# Reshaping a nanobody against a RelE/ParE family toxin

The surface this nanobody covered on its target, a type II toxin-antitoxin system RelE/ParE family toxin, consisted of an exposed strand edge and the neighbouring helices.

Target sequence: MAYKVEITPAAQRTIKKLPKNIQRKLIEIIELLAEKPRPVGVVKLSTTGNLYRVRTGDYRIIYEIQDRILLIVITKVGHRRDVYK

Starting nanobody: QGQLVESGGGLVQPGGSLRLSCADAGDPSIIFGEAWYRQAPGKERELVARIFYSGRTNYADFVKGRFTISRDNAKSTLYLQMNSLKPEDTAMYYCARNDRFVISKDYDYWGQGTRVTVSA

Predicted complex (target, then binder):
């Protein structure tokens, strides 16, 4: 069973500005999250919440998992130096 | 919006080939999921093939290498190449896609269909 994935407008804008090879890498990771929302290497960002992070090179994807409704929301994408601001 | 218009259907003999096209009148920059479905009379609509933005594909078991899904991003057109057609492939064929920046097995936009008839 695959999760539904939605991407916030802010994350969409960030993805669109990235070089195409980086866009493809990030998009491929996001597609795989729909199948496996907690892949090897995932980091949970809160002890009481549902925020997670995965990384590829210098880039990070921050997302929320809502298991009850099988939904992932990509909330932030960015370079490691900028993504937590 | 997102008007999807299928074409390429028709009457063909068993063993023949057809290439279906699905044109999107909109200008989607990133589409995560696109698919072909089919529905024979009295049967439920069923997945034939799907393609992801990354190029990954999935095919229904009945396809068995006979069909190929592909996408031409420059033309915003989805294709289904159907080879070695059988009478069992007779159906209305529909294209479908997710909304921009969405991945879901429940597709947001559907075409009106193109008819494929395979008979001797």
């Amino acid at each position: 069973m695959a999760y539904k994935v939605e991407i916030t407008p802010a994350a969409q804008r960030t993805i669109k500005k990235l070089p195409k090879n980086i866009q493809r890498k990030l998009i491929e990771i996001i597609e795989l999250l729909a199948e496996k929302p907690r892949p090897v290497g995932v980091v949970k960002l809160s002890t009481t919440g549902n925020l997670y992070r995965v990384r590829t090179g210098d880039y990070r994807i921050i997302y929320e998992i809502q298991d009850r409704i099988l939904l992932i929301v990509i909330t932030k994408v960015g370079h490691r130096r900028d993504v937590y601001k | 919006q997102g008007q999807l218009v299928e074409s390429g259907g028709g009457l063909v003999q068993p063993g023949g080939s057809l290439r279906l096209s699905c044109a999107d009148a909109g200008d989607p920059s990133i589409i995560f999921g696109e698919a072909w479905y089919r529905q024979a009379p009295g049967k439920e609509r069923e997945l034939v093939a799907r393609i992801f933005y990354s190029g990954r594909t999935n095919y229904a078991d009945f396809v068995k290498g006979r069909f190929t899904i592909s996408r031409d991003n420059a033309k915003s057109t989805l294709y289904l190449q159907m080879n070695s057609l059988k009478p069992e492939d007779t159906a209305m064929y529909y294209c479908a896609r997710n909304d921009r920046f969405v991945i879901s097995k429940d597709y947001d936009y559907w075409g009106q269909g193109t008819r494929v008839t395979v008979s001797a």

Numbering is sequential along each chain, not by an antibody scheme. At the start, the binder's CDR3 paired with the target's backbone at V5 and I7, CDR2 sat against target I27, E28 and E31, and CDR1 touched target I27. All structures and binding changes came from a computational model, and none was measured.

## Mutant 1

F52->I, Y53->R and S54->D rewrote CDR2. F52 had touched target E31, while Y53 and S54 hydrogen-bonded to it and leaned on target I27 and E28, respectively. Predicted recognition of the target was far poorer than with the starting design. No reliable pose emerged, perhaps because the aspartate brought negative charge to an acidic patch.

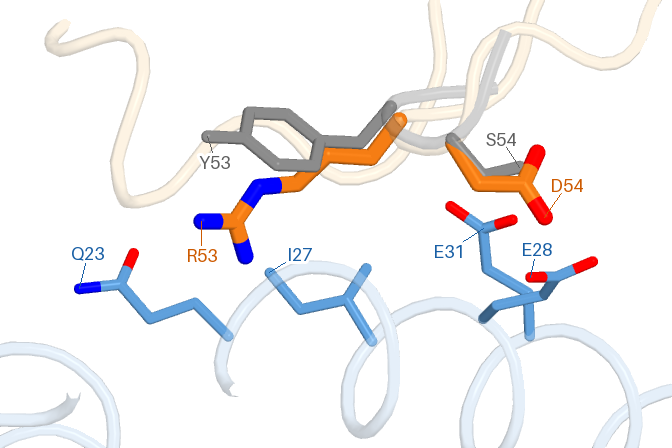
Y53->R and S54->D laid onto the earlier pose near target I27, E28 and E31, with old side chains gray, new ones orange and target residues blue. Dashes in these pictures mark polar contacts in a single prediction; the description keeps to bonds found in a majority of the models.

## Mutant 2

S29->G changed a residue without lasting target contact, and I103->W changed one that paired with target V5 and lay against target V5, I30 and E31. In this binder, the pair severely impaired modelled binding. The complex was left undefined, possibly because tryptophan was too bulky there.

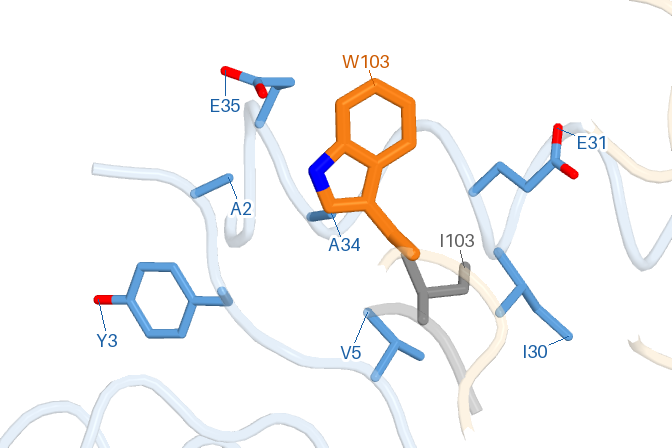
I103->W beside target V5, I30, E31 and A34.

## Mutant 3

P28->T altered a position with no steady contact. F101->G removed a ring resting on target I7, Q12 and K16. Together they were expected to strengthen the complex, and both were carried forward in a new running best.

G101 kept the backbone hydrogen bond to target I7, T28 made no steady contact, and binder I103 lost its packing against target V5. Glycine may have let the loop settle more comfortably, but neither substitution was tested alone.

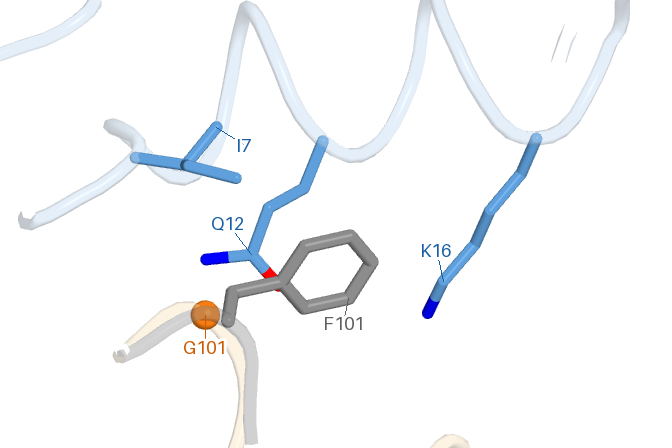
F101->G beside target I7, Q12 and K16.

## Mutant 4

S29->G came with I30->L in CDR1. S29 had no stable partner, and binder I30 now touched target K16. Predicted binding roughly paralleled the running best, so neither was kept. L30 reached target Q12 as well as K16, and binder F32 met target I7, without evident benefit. This made tryptophan the likelier problem in mutant 2.

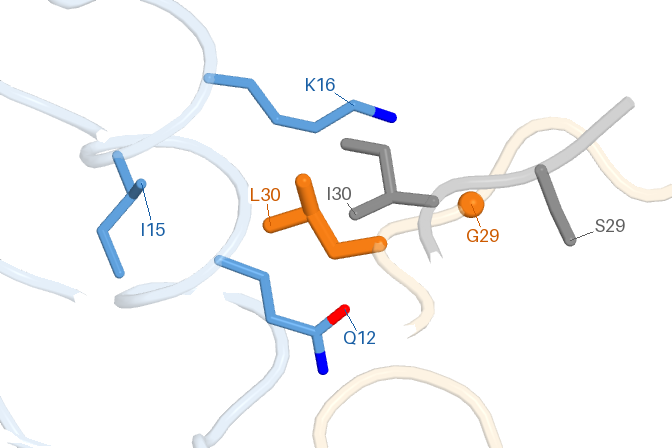
I30->L and S29->G near target Q12, I15 and K16.

## Mutant 5

F52->G removed a ring touching target M1 and E31, while Y53->F took the hydroxyl from a residue contacting target I27 and E31. The combination greatly weakened the computed interaction. The binder could not be placed reliably, and I suspect the glycine, as the more drastic change.

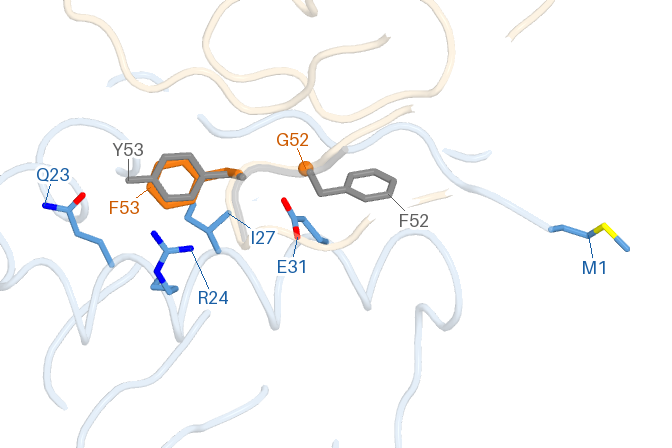
Y53->F and F52->G near target M1, I27 and E31.

## Mutant 6

F32->W, R56->Y and K105->L spanned all three loops. F32 had no steady contact, R56 formed salt bridges with target E31 and E35 and touched target L32, and K105 met target M1. Modelled recognition was much poorer. No dependable pose remained, and losing a positive charge beside the acidic helix may have contributed.

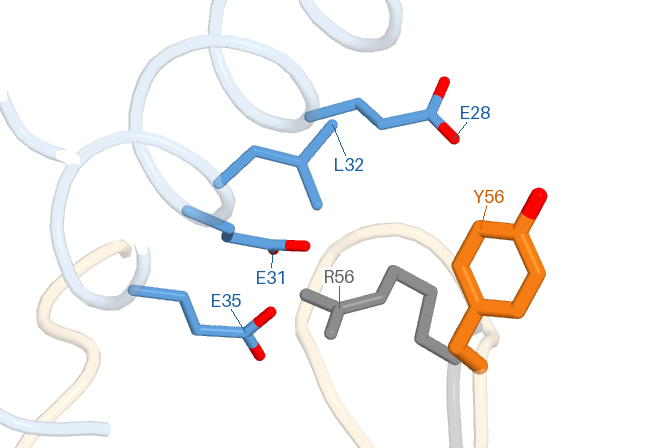
R56->Y laid onto the earlier pose near target E31, L32 and E35.

## Mutant 7

F32->Y, at a non-contacting position, accompanied G101->L and V102->Y. G101 had bonded to target I7, and V102 had rested on target K4. These substitutions sharply impaired predicted binding. The pose became uncertain, conceivably because larger neighbouring side chains disturbed the strand pairing.

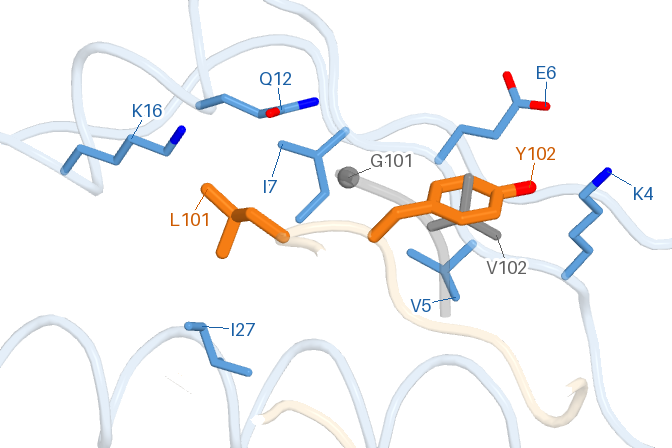
G101->L and V102->Y along target K4, V5, E6 and I7.

## Mutant 8

R56->Q, V102->H and I103->Y replaced, respectively, the salt-bridge partner of target E31 and E35, a contact with target K4, and the strand partner of target V5. The set was expected to weaken the complex greatly. No convincing pose was found. Tyrosine may have crowded binder position 103, although the lost charge could also have mattered.

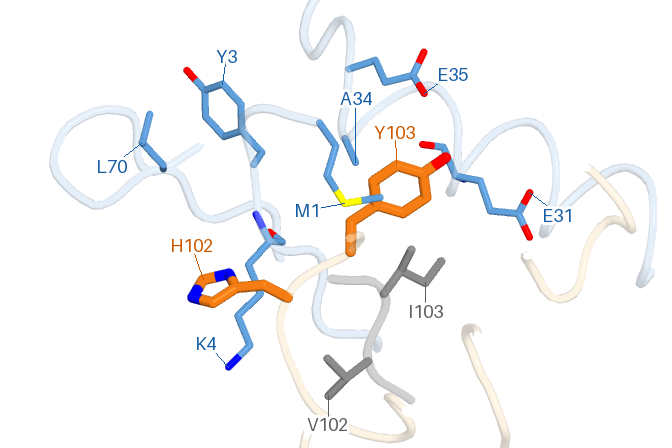
I103->Y and V102->H laid onto the earlier pose near target K4, E31 and A34.

## Mutant 9

R100->F, G101->F and K105->R all lay in CDR3, where R100 had grazed target Q12, G101 had bonded to target I7, and K105 had touched target M1. Computed binding fell far short of the running best, with no settled pose. The starting design had accommodated F101, so that ring alone was an unlikely explanation for losing the pose.

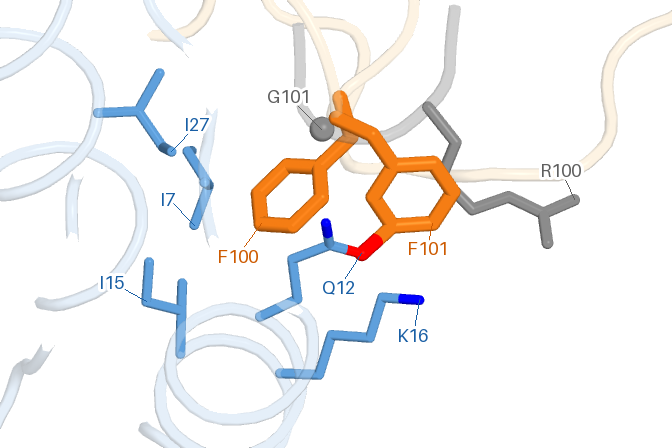
G101->F and R100->F near target I7, Q12 and K16.

## Mutant 10

I103->N made the residue against target V5 and E31 polar, while K105->I made the one against target M1 hydrophobic. This greatly weakened the predicted interaction. The binder had no clear placement, plausibly because asparagine could not replace isoleucine's nonpolar packing.

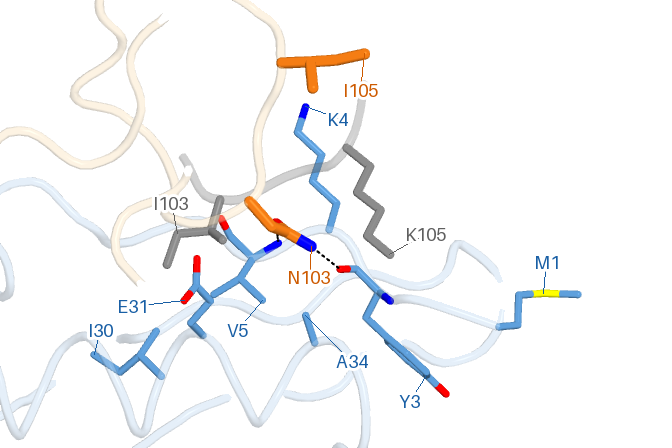
I103->N and K105->I near target M1, V5, I30 and E31.

## Mutant 11

F52->N and Y53->Q exchanged the aromatics covering target M1, I27 and E31 for amides, and K105->F changed another contact with target M1. Recognition was predicted to be far poorer. Without a trustworthy pose, I could only guess that CDR2 had lost too much nonpolar surface.

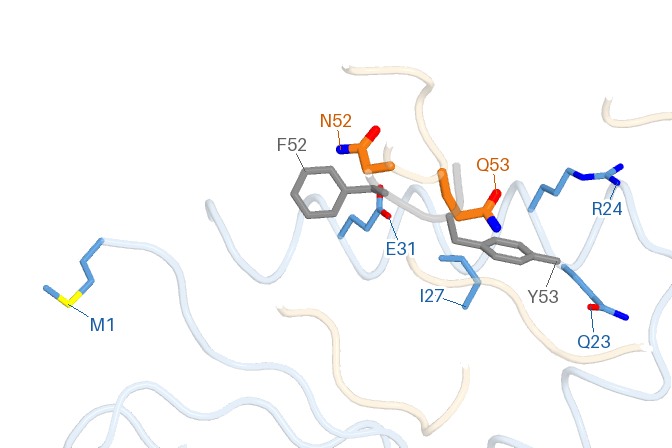
Y53->Q and F52->N near target M1, I27 and E31.

## Mutant 12

F32->L, K105->D and D108->P came together. Of the old residues, only K105 had a steady contact, with target M1. Introducing them badly impaired modelled binding. The pose was unresolved, and the old contacts offered little explanation, though proline might have distorted CDR3.

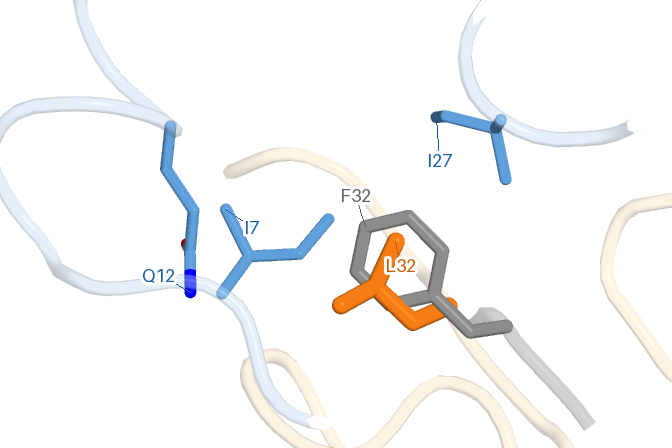
F32->L near target I7, Q12 and I27.

## Mutant 13

I30->L, E34->M and F52->L were combined. Binder I30 had touched target K16, E34 had no steady contact, and F52 had touched target M1 and E31. The trio was expected to strengthen the complex greatly, and all three entered the running best.

L30 spanned target Q12, K16 and I27, L52 stayed against target E31, and M34 made no steady contact. Binder D27 gained a salt bridge to target K16, while binder F32 and I103 gained packing against target I7 and V5, respectively. Binder S54 left target E28, and binder R56 lost its bridge to target E31.

The nanobody seemed to have reseated on the hydrophobic surface. Since I30->L had brought no clear gain in mutant 4, the other substitutions probably contributed.

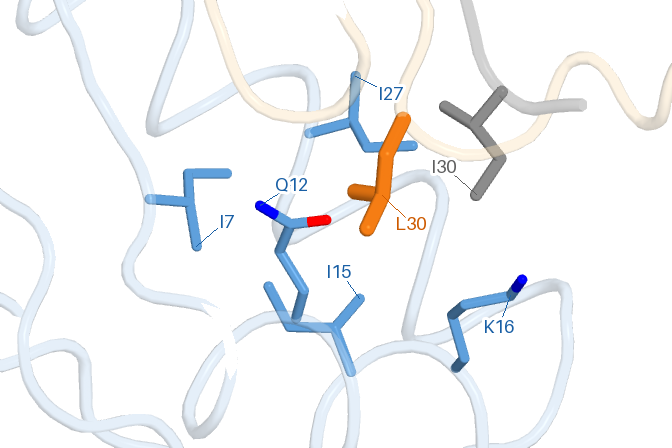
I30->L near target Q12, K16 and I27, with the old binder laid onto the new pose.

## Mutant 14

F32->L shrank a residue now nestled among target I7, I27, I30 and E31, and D108->P changed one without steady contact. Predicted binding dropped far below the running best.

Neither new residue held a contact. Binder L30 lost target Q12 and K16, and L52 lost target E31, although binder Y53 and S54 gained packing on target E31 and E28. The ring may have anchored this arrangement, but the proline accompanied F32->L here as in mutant 12, so their effects could not be separated.

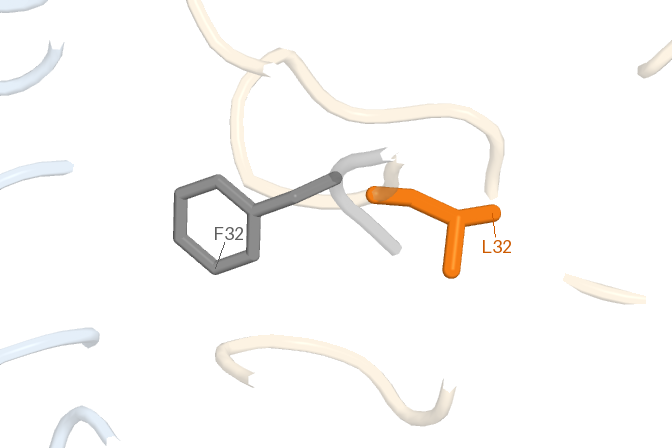
F32->L, with the old binder laid onto the new pose.

## Mutant 15

S29->L, F32->E and Y53->H replaced a serine grazing target K16, the ring between target strand and helix, and a tyrosine contacting target I27 and E31. They greatly weakened the modelled interaction. L29 and E32 made no lasting contact and H53 only brushed target E31, though binder V102 gained packing on target K4. A carboxylate was probably ill suited to a hydrophobic patch bordered by glutamate.

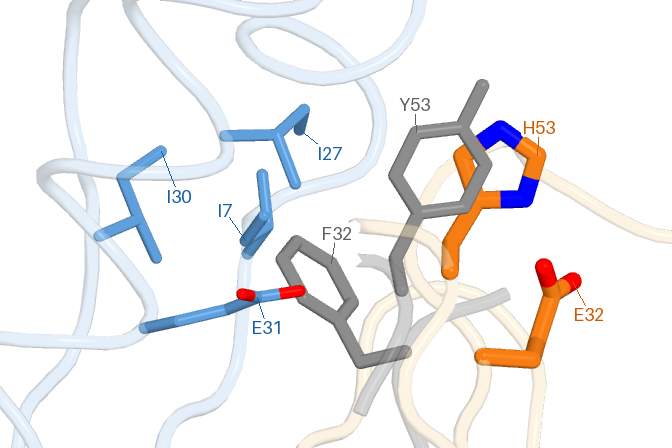
Y53->H and F32->E near target I7, I27, I30 and E31.

## Mutant 16

D27->K reversed the charge paired with target K16, and S54->K replaced a serine hydrogen-bonded to target E31. Computed recognition was much poorer, and no firm pose emerged. Target K16 may have repelled one lysine, while the other may have been too long to mimic serine, despite its acidic surroundings.

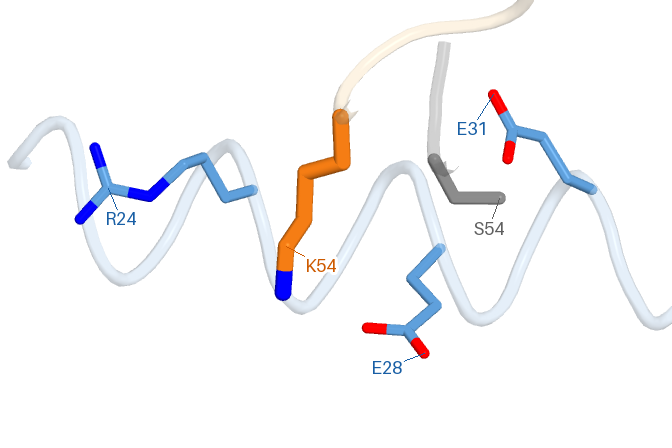
S54->K near target R24, E28 and E31.

## Mutant 17

Y53->L changed a contact with target I27 and E31, while G101->H and I103->S changed both strand-pairing residues. I103 had also lain against target V5, I30, E31 and A34. Together they severely impaired predicted binding. Placement was unreliable, perhaps partly because serine left that largely nonpolar site unfilled.

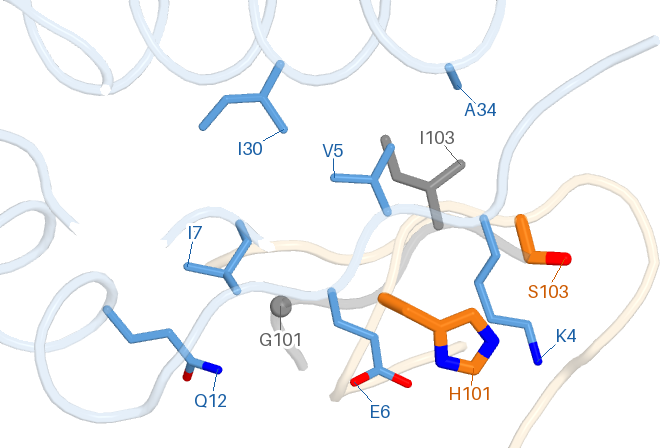
I103->S and G101->H near target V5, I7, I30 and A34.

## Mutant 18

V102->Y and S104->Q enlarged the residues flanking binder I103. V102 had skimmed target K4 and V5, and S104 had rested on target K4. The pair was expected to weaken the complex greatly. No well-defined pose survived, suggesting limited room along the strand.

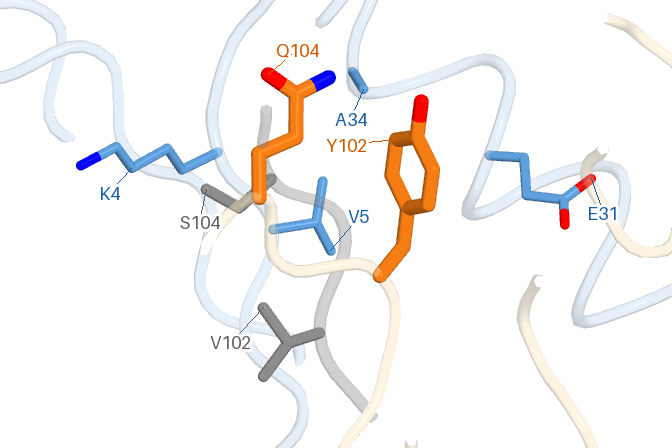
V102->Y and S104->Q near target K4 and V5.

## Mutant 19

L52->E, Y53->A and I103->M changed three residues contacting target E31. Y53 had also covered target I27, and I103 target V5, I30 and A34. Predicted binding underperformed the running best.

E52 put like charge near target E31, and A53 kept its backbone bond but lost target I27. M103 preserved the strand pairing and most packing, losing target I30. Repulsion and reduced packing probably both cost something, while the surviving backbone bonds may have limited the damage.

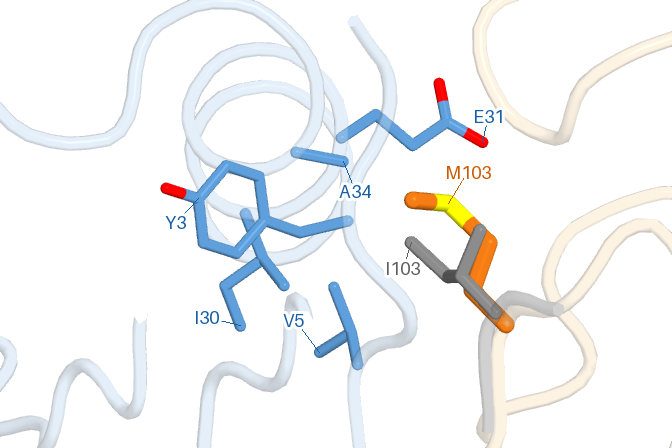
I103->M beside target V5, I30, E31 and A34.

## The best design and what the target wants

Mutant 13 was the best overall, with predicted binding far better than the start. It carried P28->T, I30->L, E34->M, F52->L and F101->G.

Final sequence: QGQLVESGGGLVQPGGSLRLSCADAGDTSLIFGMAWYRQAPGKERELVARILYSGRTNYADFVKGRFTISRDNAKSTLYLQMNSLKPEDTAMYYCARNDRGVISKDYDYWGQGTRVTVSA

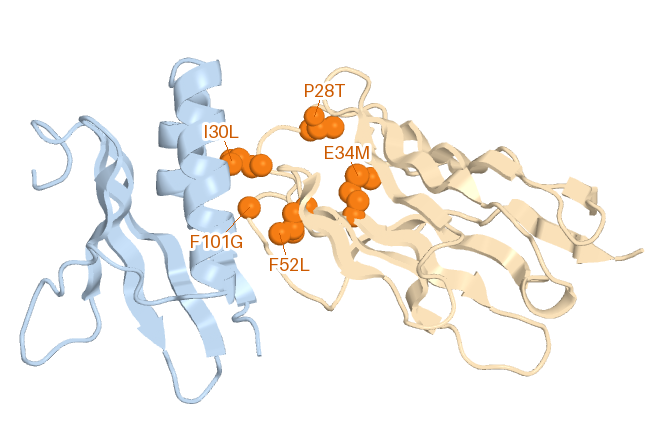
The whole final complex, with the target pale blue, the binder pale orange and side chains that differ from the start as orange spheres.

The predictions favored a CDR3 that paired with target I7 and V5 through the backbone of binder G101 and I103, with the isoleucine also filling the space between strand and helix. In CDR1, they favored leucine at 30 across target Q12, K16 and I27, phenylalanine at 32 on the target's isoleucine cluster, and aspartate at 27 opposite target K16. In CDR2, nonpolar L52, aromatic Y53 and small, hydrogen-bonding S54 surrounded target E31.

They disfavored mutants with aromatic or small polar residues at binder position 103, added bulk at 101, 102 or 104, acids at 32, 52 or 54, or lysines at 27 and 54. Because every mutant combined substitutions, these preferences for individual positions remained inferences.